# Substitutions in a nanobody designed against a bacterial aldolase

The target was 2,4-dihydroxyhept-2-ene-1,7-dioic acid aldolase from Alphaproteobacteria.

Target sequence: MTLTAHVPTGHASRYLQQLCKHWGHKFETDFDAQQGRIALPMGAVRMTAAPEALTVTIEPKGDADVEQFKQVVVAHLDRFAFREGPLTFDWQ

Starting nanobody binder, numbered sequentially along the chain: EVQLVESGGRLVRTGGSLRLSCAASGFTSSLLGMGWFRQAPGKEREVVAAIYTLDDDTWHADFVKGRFTISRDNAKNTVYLQMNSLKPEDTAVYYCAATKKASADFRGPFDYWGQGTQVTVSS

Computed backbone of the complex, before any changes:
């Protein structure tokens, strides 16, 4: 099962790289300026950066708490976005 | 469900150091954050420091930066507060708290609370 959020921002590549660098100290990651993947204990996070938006996809493992997983991703990205204010995540 | 037990509070002199411990028990695997709060007599409870249990990312209030350090021992479900360069203004009951909720600023809301441990700093 996967869930995807479209996140409007002009700083998608910056946030993608910041998140991957942040979690790369503890978790397996692979990224460049346009795409990123992070293996968290609760599941995979994948991101694609475009000039006007960040696309975030999560793939929860087993019986992971999906709402908690969303909250973890949102909270970390919002921390990086402190200058533009909270980001909008439209999960599907 | 989740139970938190603080220890280590005592009387110390100004400039001294103290390490508080908080042991968590019960269903702790879904906790996302743990933290330390304090409350002096006649004052509102205030957040001192917090730690994210997923990645050990930390936050410290400005009034304790450089002096207090939060840390965690995942193997024992224990969070610590190392307090250095203590001042009389640090005198308070210190509470351990935990949450299952994510927050960008690590400051709450917290769902579970310990009973508190008294720290007194003499001049």
């Amino acid at each position: 099962m996967t869930l995807t959020a479209h996140v409007p921002t002009g700083h998608a590549s910056r946030y993608l790289q910041q998140l991957c660098k942040h979690w790369g100290h503890k978790f397996e990651t692979d990224f460049d300026a346009q795409q990123g993947r992070i293996a968290l204990p609760m599941g995979a996070v994948r991101m694609t950066a475009a000039p006007e938006a960040l696309t975030v996809t999560i793939e929860p493992k087993g019986d992971a708490d999906v709402e908690q997983f969303k909250q973890v991703v949102v909270a970390h990205l919002d921390r990086f976005a402190f200058r533009e204010g909270p980001l909008t995540f439209d999960w599907q | 469900e989740v139970q938190l037990v603080e220890s280590g509070g005592r009387l110390v002199r100004t400039g001294g150091s103290l390490r508080l411990s908080c042991a968590a028990s019960g269903f702790t695997s879904s906790l996302l954050g743990m933290g330390w709060f304090r409350q002096a007599p006649g004052k509102e409870r205030e957040v001192v420091a917090a730690i994210y249990t997923l990645d050990d990312d930390t936050w410290h209030a400005d009034f304790v930066k450089g002096r207090f350090t939060i840390s965690r021992d995942n193997a024992k479900n224990t969070v610590y507060l190392q307090m250095n360069s203590l001042k009389p203004e640090d005198t308070a009951v210190y509470y351990c708290a935990a949450t299952k909720k994510a927050s960008a600023d690590f400051r709450g809301p917290f769902d579970y609370w310990g009973q508190g441990t008294q720290v007194t700093v003499s001049s």

All structures and outcomes were predicted by computation, and none was measured in an experiment.

Trial 1. Binding with Asp56 to Tyr in the binder's CDR2 loop and Ser103 to Thr in its CDR3 loop was predicted to worsen. Asp56 had formed a salt bridge with target Lys26, while Ser103 had only grazed target Ala75. The variant could not be placed reliably, but losing the charge pair was a plausible cause. The starting design was kept.

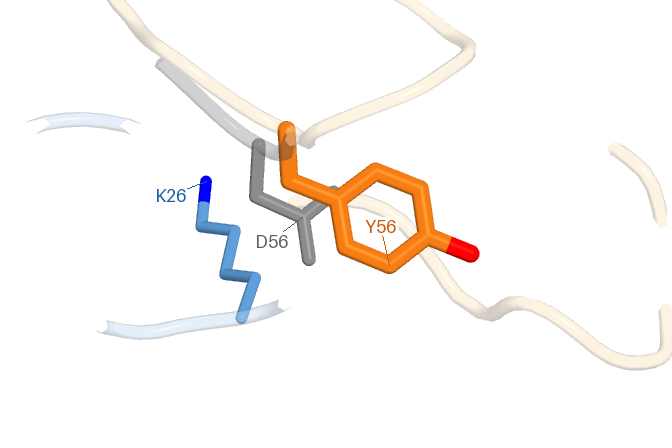
Asp56 to Tyr beside target Lys26, with the old side chain in gray, the new one in orange and the target residue in blue. Here and below, any dashes link polar atoms that lie close in one sampled model; the text follows the consensus of the predictions, so the two can differ.

Trial 2. Under Leu32 to Phe in CDR1 and Asp55 to Leu in CDR2, the modelled interface became weaker, and both were discarded. Leu32 had rested against target Gln68 and Val72, and Asp55 had hydrogen-bonded to target His22, Trp23 and His76. The new contacts were uncertain, but a leucine side chain offered no oxygen atoms for such a network.

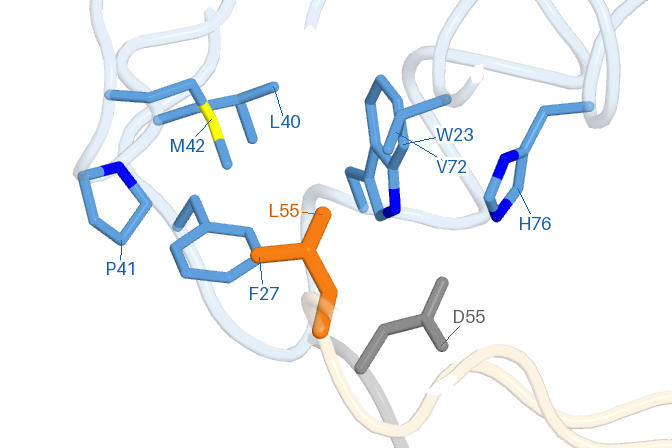
Asp55 to Leu among target residues including Trp23, Phe27 and His76.

Trial 3. Where Leu54 to Val in CDR2 and Phe106 to Pro in CDR3 were made, predicted affinity fell sharply, and neither was kept. Leu54 had covered a hydrophobic patch of target Trp23, Phe27, Pro41 and Met42, and Phe106 had lain against target Arg79. No dependable complex emerged. Valine may have been too short, or proline may have distorted CDR3.

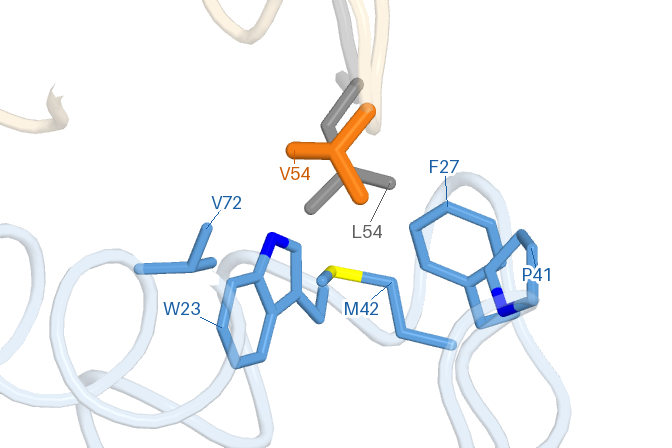
Leu54 to Val with target Trp23, Phe27, Pro41, Met42 and Val72.

Trial 4. When the binder took on Leu32 to Val and, in CDR3, Lys100 to His, its predicted engagement was greatly impaired, and the pair was dropped. Both original residues had met target Gln68, Leu32 through packing and Lys100 through a backbone hydrogen bond. The variant's position was unresolved, so lost packing from the shorter valine remained a conjecture.

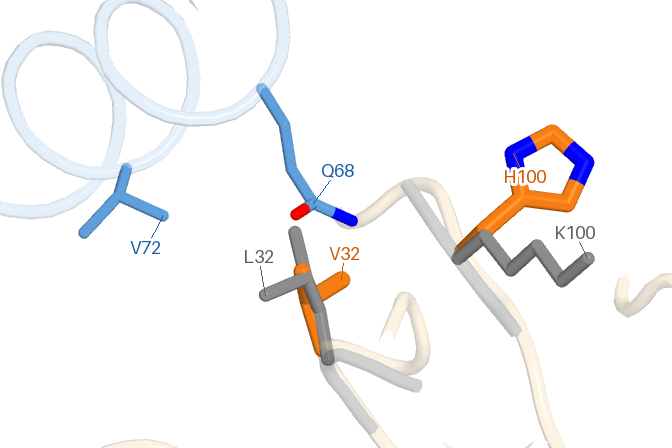
Leu32 to Val and Lys100 to His, laid onto the earlier design's pose beside target Gln68 and Val72.

Trial 5. As for Asp57 to Gly in CDR2 and Ser103 to Arg, the binder was predicted to bind worse, and neither was retained. Asp57 had leaned on target His22 and formed a salt bridge with target Arg79. Although the new arrangement was unclear, glycine could not supply that bridge, and an added arginine may have been repelled by the target's own.

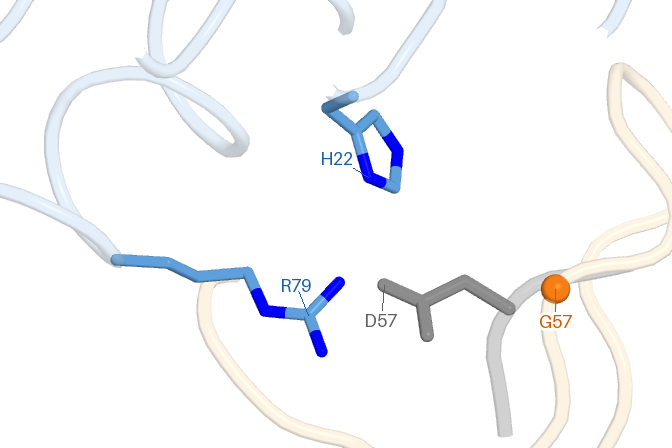
Asp57 to Gly with target His22 and Arg79.

Trial 6. Binding with Tyr52 to Ile in CDR2 and Lys100 to Leu was predicted to hold. Tyr52 had packed against target His76, whereas Ile52 merely brushed target Arg79. Leu100 preserved the backbone hydrogen bond to target Gln68, suggesting that this bond did not need lysine's charge. With no clear gain, the starting design remained the best design so far.

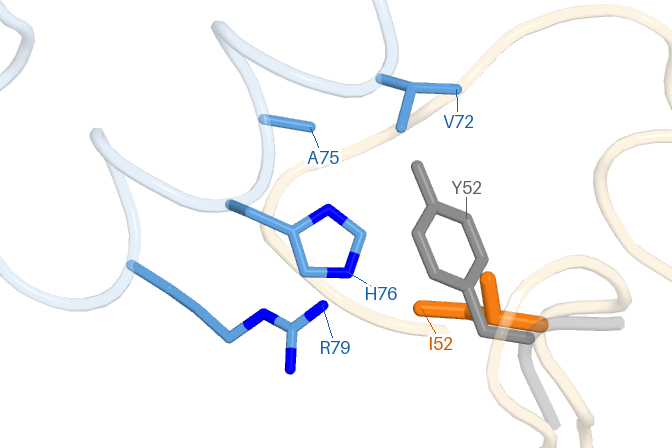
Tyr52 to Ile with target Val72, Ala75, His76 and Arg79.

Trial 7. Under Asp56 to Trp and, in CDR3, Ala102 to Phe, the computed interface became much weaker, and both were rejected. Tryptophan removed the charge that had paired with target Lys26. Ala102 had packed against target Gln71 and made a backbone hydrogen bond to it. A rigid ring might have crowded that helix, though there was no trustworthy pose to confirm this.

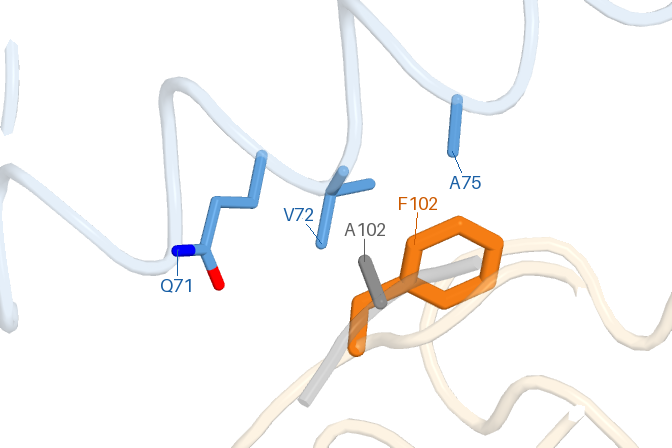
Ala102 to Phe with target Gln71, Val72 and Ala75.

Trial 8. Where Leu54 to Phe and Ala102 to Asn were made, expected affinity dropped steeply, and the variant was set aside. Its contacts could not be established. Phenylalanine may have fitted poorly where leucine had met target Trp23 and Phe27, or polar asparagine may have been ill suited to the surface beside target Gln71.

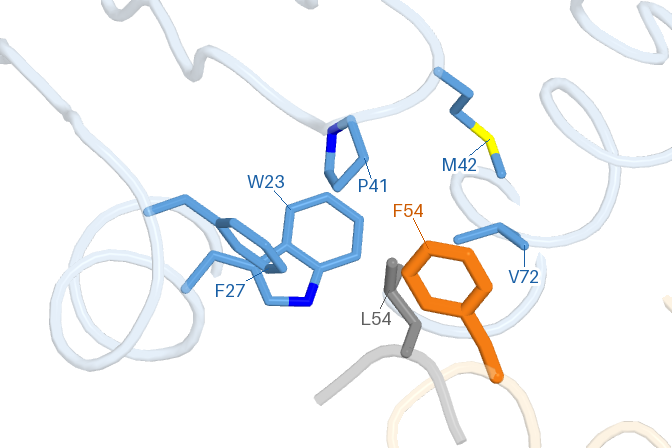
Leu54 to Phe with target Trp23, Phe27, Pro41, Met42 and Val72.

Trial 9. When the binder took on Leu54 to Val and, in CDR3, Thr99 to Ser, its modelled engagement was severely impaired, and neither was adopted. No convincing pose was found. Since Thr99 had made no consistent target contact, suspicion fell again on valine's shorter reach into the hydrophobic patch, although serine could have altered the loop indirectly.

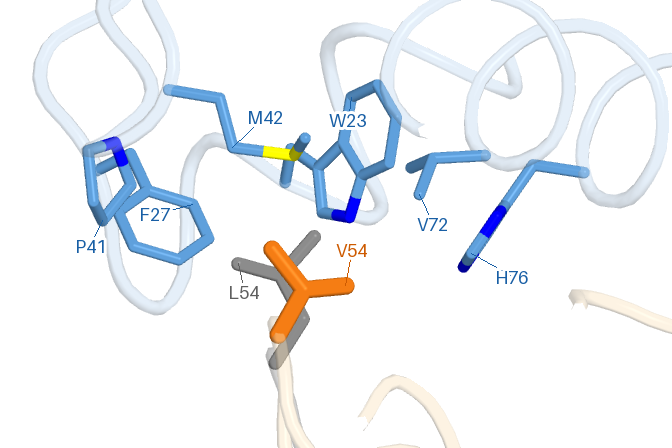
Leu54 to Val among target residues including Phe27, Pro41, Met42 and His76.

Trial 10. As for Asp55 to Tyr and Ser103 to Thr, the binder ended up with worse predicted binding, and the pair was discarded. The bound geometry was in doubt. Tyrosine could form hydrogen bonds, but its long ring was probably a poor replacement for a compact carboxylate among target His22, Trp23 and His76.

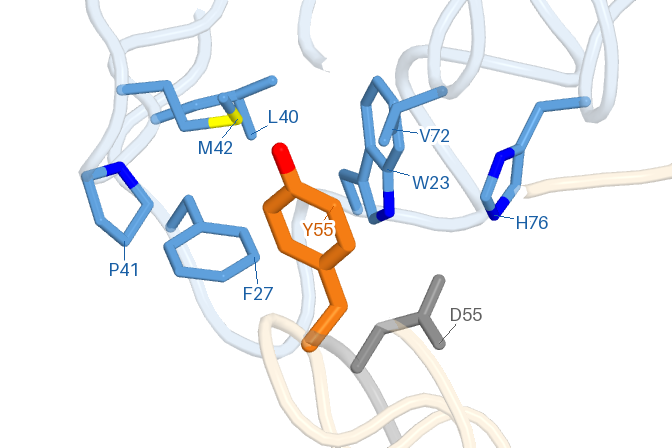
Asp55 to Tyr among target residues including Trp23, Phe27 and His76.

Trial 11. Binding with Ala104 to Gly and Phe106 to Ile, both in CDR3, was predicted to worsen, and neither was kept. Ala104 had lightly touched target Ala75, Asp78 and Arg79, and Phe106 had packed against that arginine. The model did not settle the new contacts. Glycine may have loosened the loop, or isoleucine may have packed less well than the flat ring.

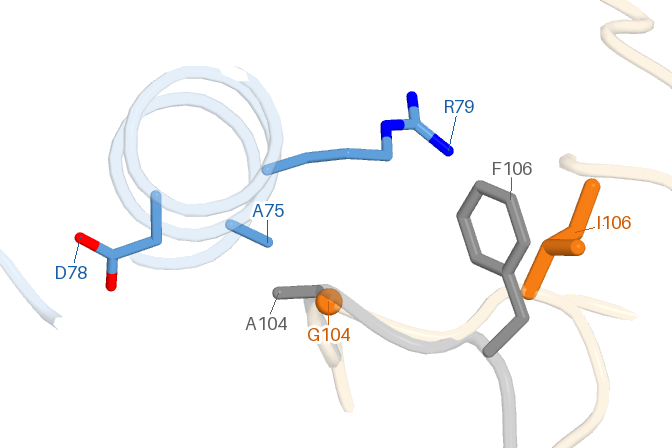
Ala104 to Gly and Phe106 to Ile with target Ala75, Asp78 and Arg79.

Trial 12. Under Asp55 to Trp and Asp56 to Asn, the predicted interface became far weaker, and the starting design stood. The variant had no reliable placement. Two negative charges were removed together, which probably disrupted the hydrogen bonds to target His22, Trp23 and His76 as well as ending the salt bridge to target Lys26.

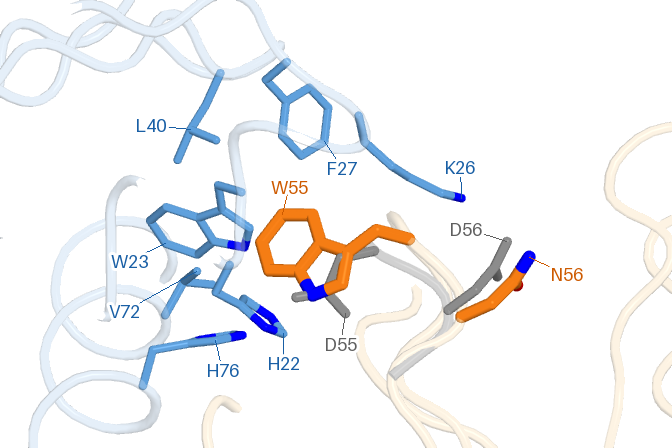
Asp55 to Trp and Asp56 to Asn, laid onto the earlier design's pose near target His22, Trp23, Lys26 and His76.

Trial 13. Where Asp56 to Tyr and Ser103 to Trp were made, computed affinity declined, and both were dropped. Target Lys26 again lost its charged partner, while a large ring replaced the serine near target Ala75. Either could have been responsible, and the predicted complex was too uncertain to distinguish them.

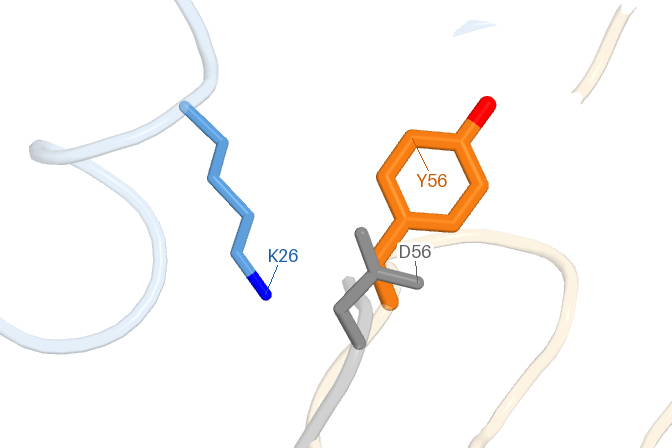
Asp56 to Tyr with target Lys26.

Trial 14. When the binder took on Ala102 to Leu and Phe106 to Met, its predicted engagement was enhanced, making this the best design so far. Leu102 kept the backbone hydrogen bond to target Gln71 and shifted its packing to target Val72 and Ala75, a nonpolar helix surface that plausibly suited leucine. Met106 maintained the packing against target Arg79. Elsewhere, binder Tyr52 and Ala104 gained packing against that arginine and binder Asp57 gained a hydrogen bond to target His22, although binder Leu32 lost its packing against target Val72. Both substitutions were carried forward, their separate contributions unknown.

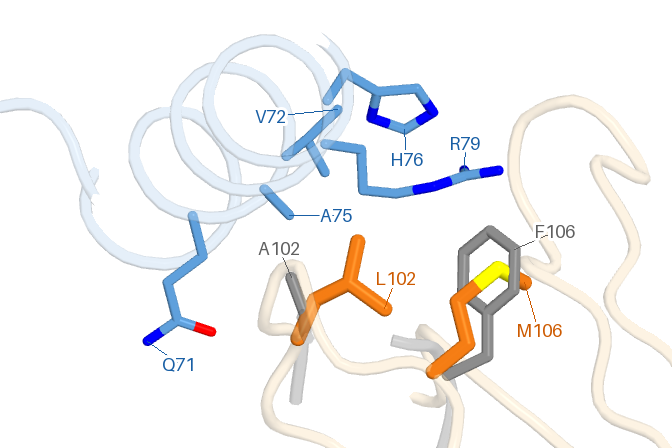
Ala102 to Leu and Phe106 to Met with target Gln71, Val72, Ala75, His76 and Arg79.

Trial 15. As for Ser30 to Asp in CDR1 and Leu102 to Val, the binder was predicted to bind far worse than the best design so far, which was retained. Ser30 had made a backbone hydrogen bond to target Gln68. The new contacts were indeterminate, but the added charge may have been unfavorable there, or valine may have fallen short of target Val72 and Ala75.

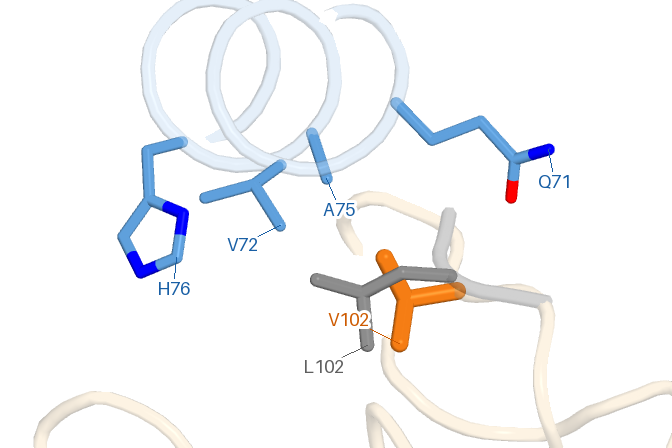
Leu102 to Val with target Gln71, Val72, Ala75 and His76.

Trial 16. Binding with Leu54 to Ile and Ser103 to Thr was predicted to improve, and both entered the best design so far. Leu54 had been lying against target Phe27, Pro41 and Met42, whereas Ile54 met target Pro41 and Val72. Binder Leu32 also regained its packing against that valine. Thr103, like serine, only skimmed target Ala75. The contacts suggested that isoleucine, equal in size to leucine but differently branched, fitted better between the target's loop and helix, though a contribution from threonine could not be excluded.

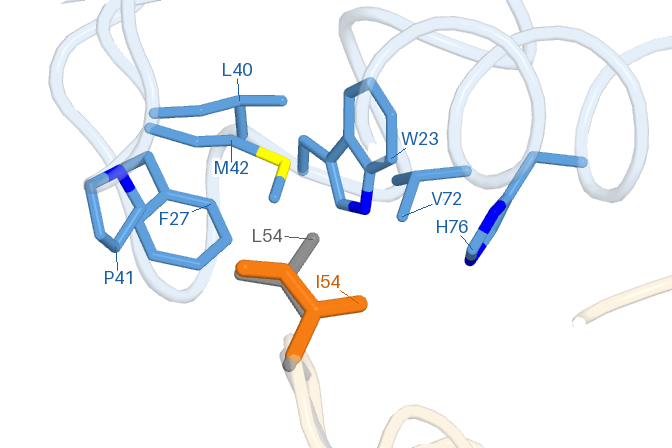
Leu54 to Ile among target residues including Phe27, Pro41, Met42 and Val72.

Trial 17. Under Ser30 to Ile and Leu102 to Ala, the modelled interface became much weaker, and neither was adopted. The backbone hydrogen bonds to target Gln68 and Gln71 survived. Ala102 packed against target Gln71 and Val72 but no longer against Ala75, and binder Asp57 lost its hydrogen bond to target His22. This supported a role for leucine's reach, although Ile30 may have shared the blame.

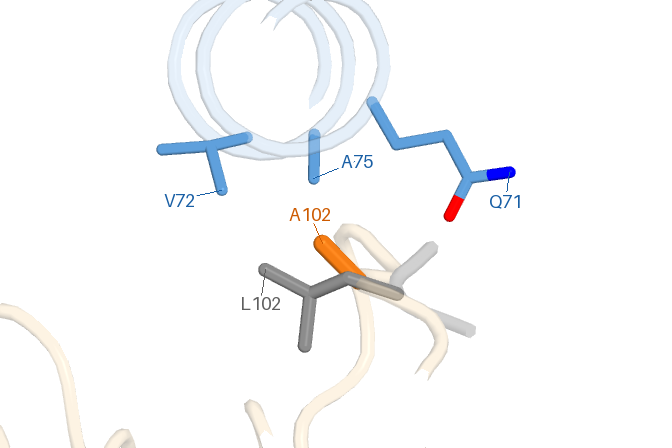
Leu102 to Ala with target Gln71, Val72 and Ala75.

Trial 18. Where Leu32 to Lys and Leu102 to Thr were made, predicted affinity fell a long way, and the pair was rejected. Both leucines had pressed against target Val72. No credible pose remained, but bringing a charged and a polar side chain to this nonpolar spot probably sacrificed hydrophobic packing.

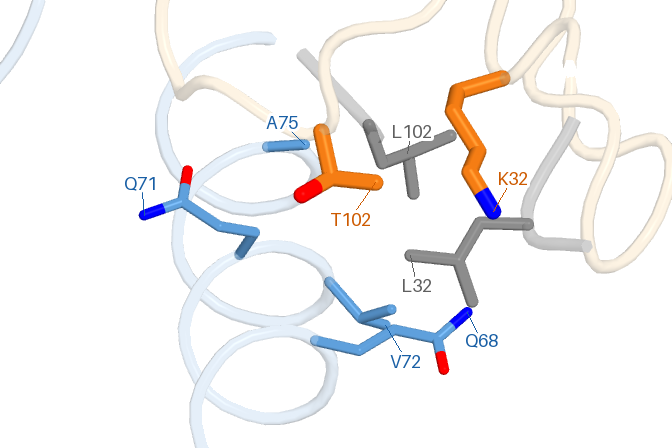
Leu102 to Thr and Leu32 to Lys with target Gln68, Gln71, Val72 and Ala75.

Trial 19. When the binder took on Tyr52 to Leu and Ile54 to Val, its expected engagement was greatly impaired, and both were discarded. Tyr52 had packed against target His76 and Arg79, whereas Leu52 scarcely reached the histidine. Val54 kept target Val72 but lost Pro41. Binder Asp57 also lost its hydrogen bond to target His22, and binder Ala104 its packing against target Ala75 and Arg79, suggesting that the smaller side chains unsettled the wider interface.

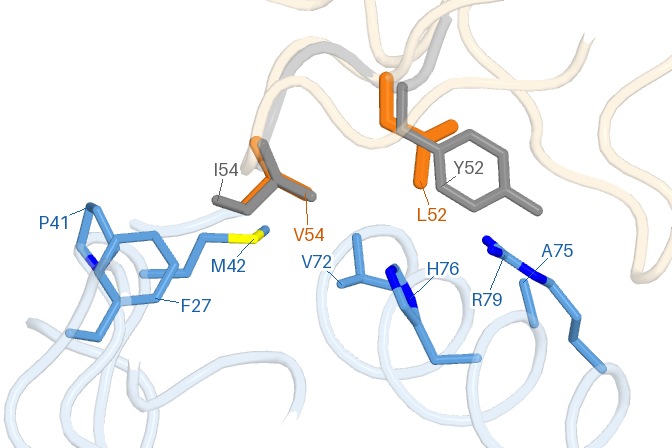
Ile54 to Val and Tyr52 to Leu among target residues including Pro41, Val72, His76 and Arg79.

The best design overall came from trial 16 and carried Leu54 to Ile, Ala102 to Leu, Ser103 to Thr and Phe106 to Met. It was predicted to bind far better than the starting design, with moderate confidence in the modelled interface.

Final sequence: EVQLVESGGRLVRTGGSLRLSCAASGFTSSLLGMGWFRQAPGKEREVVAAIYTIDDDTWHADFVKGRFTISRDNAKNTVYLQMNSLKPEDTAVYYCAATKKLTADMRGPFDYWGQGTQVTVSS

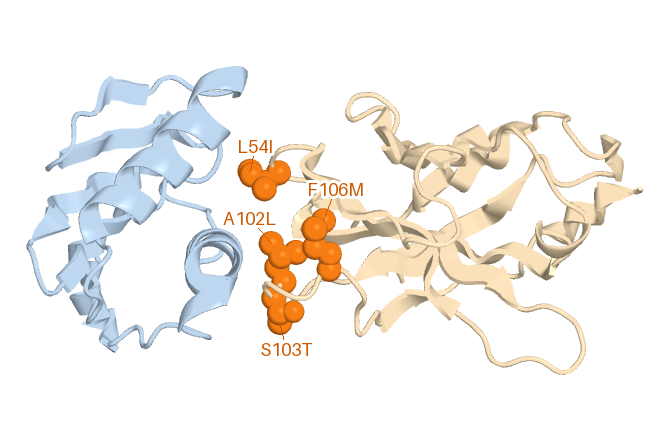
The final complex, with the target in pale blue, the binder in pale orange and the side chains that differ from the start as orange spheres.

Against this target, the predictions favored keeping three aspartates in the binder's CDR2: Asp55 for hydrogen bonds to target His22, Trp23 and His76, Asp56 for target Lys26, and Asp57 for target His22 and Arg79. They also favored aliphatic side chains around target Val72, supplied by binder Leu32, Ile54 and Leu102. Binder Tyr52 and Ala104 added packing near target Arg79, while binder positions 30, 100 and 102 made backbone hydrogen bonds to target Gln68 and Gln71. Isoleucine at 52 was tolerated together with leucine at 100.

The predictions disfavored binders that lost any of those aspartates, carried valine or phenylalanine at 32 or 54, or had a shorter, polar or aromatic residue instead of leucine at 102. Because every trial paired two substitutions, these preferences were inferences, but together they favored an intact acidic cluster beside hydrophobic side chains closely matched to the target in length and shape.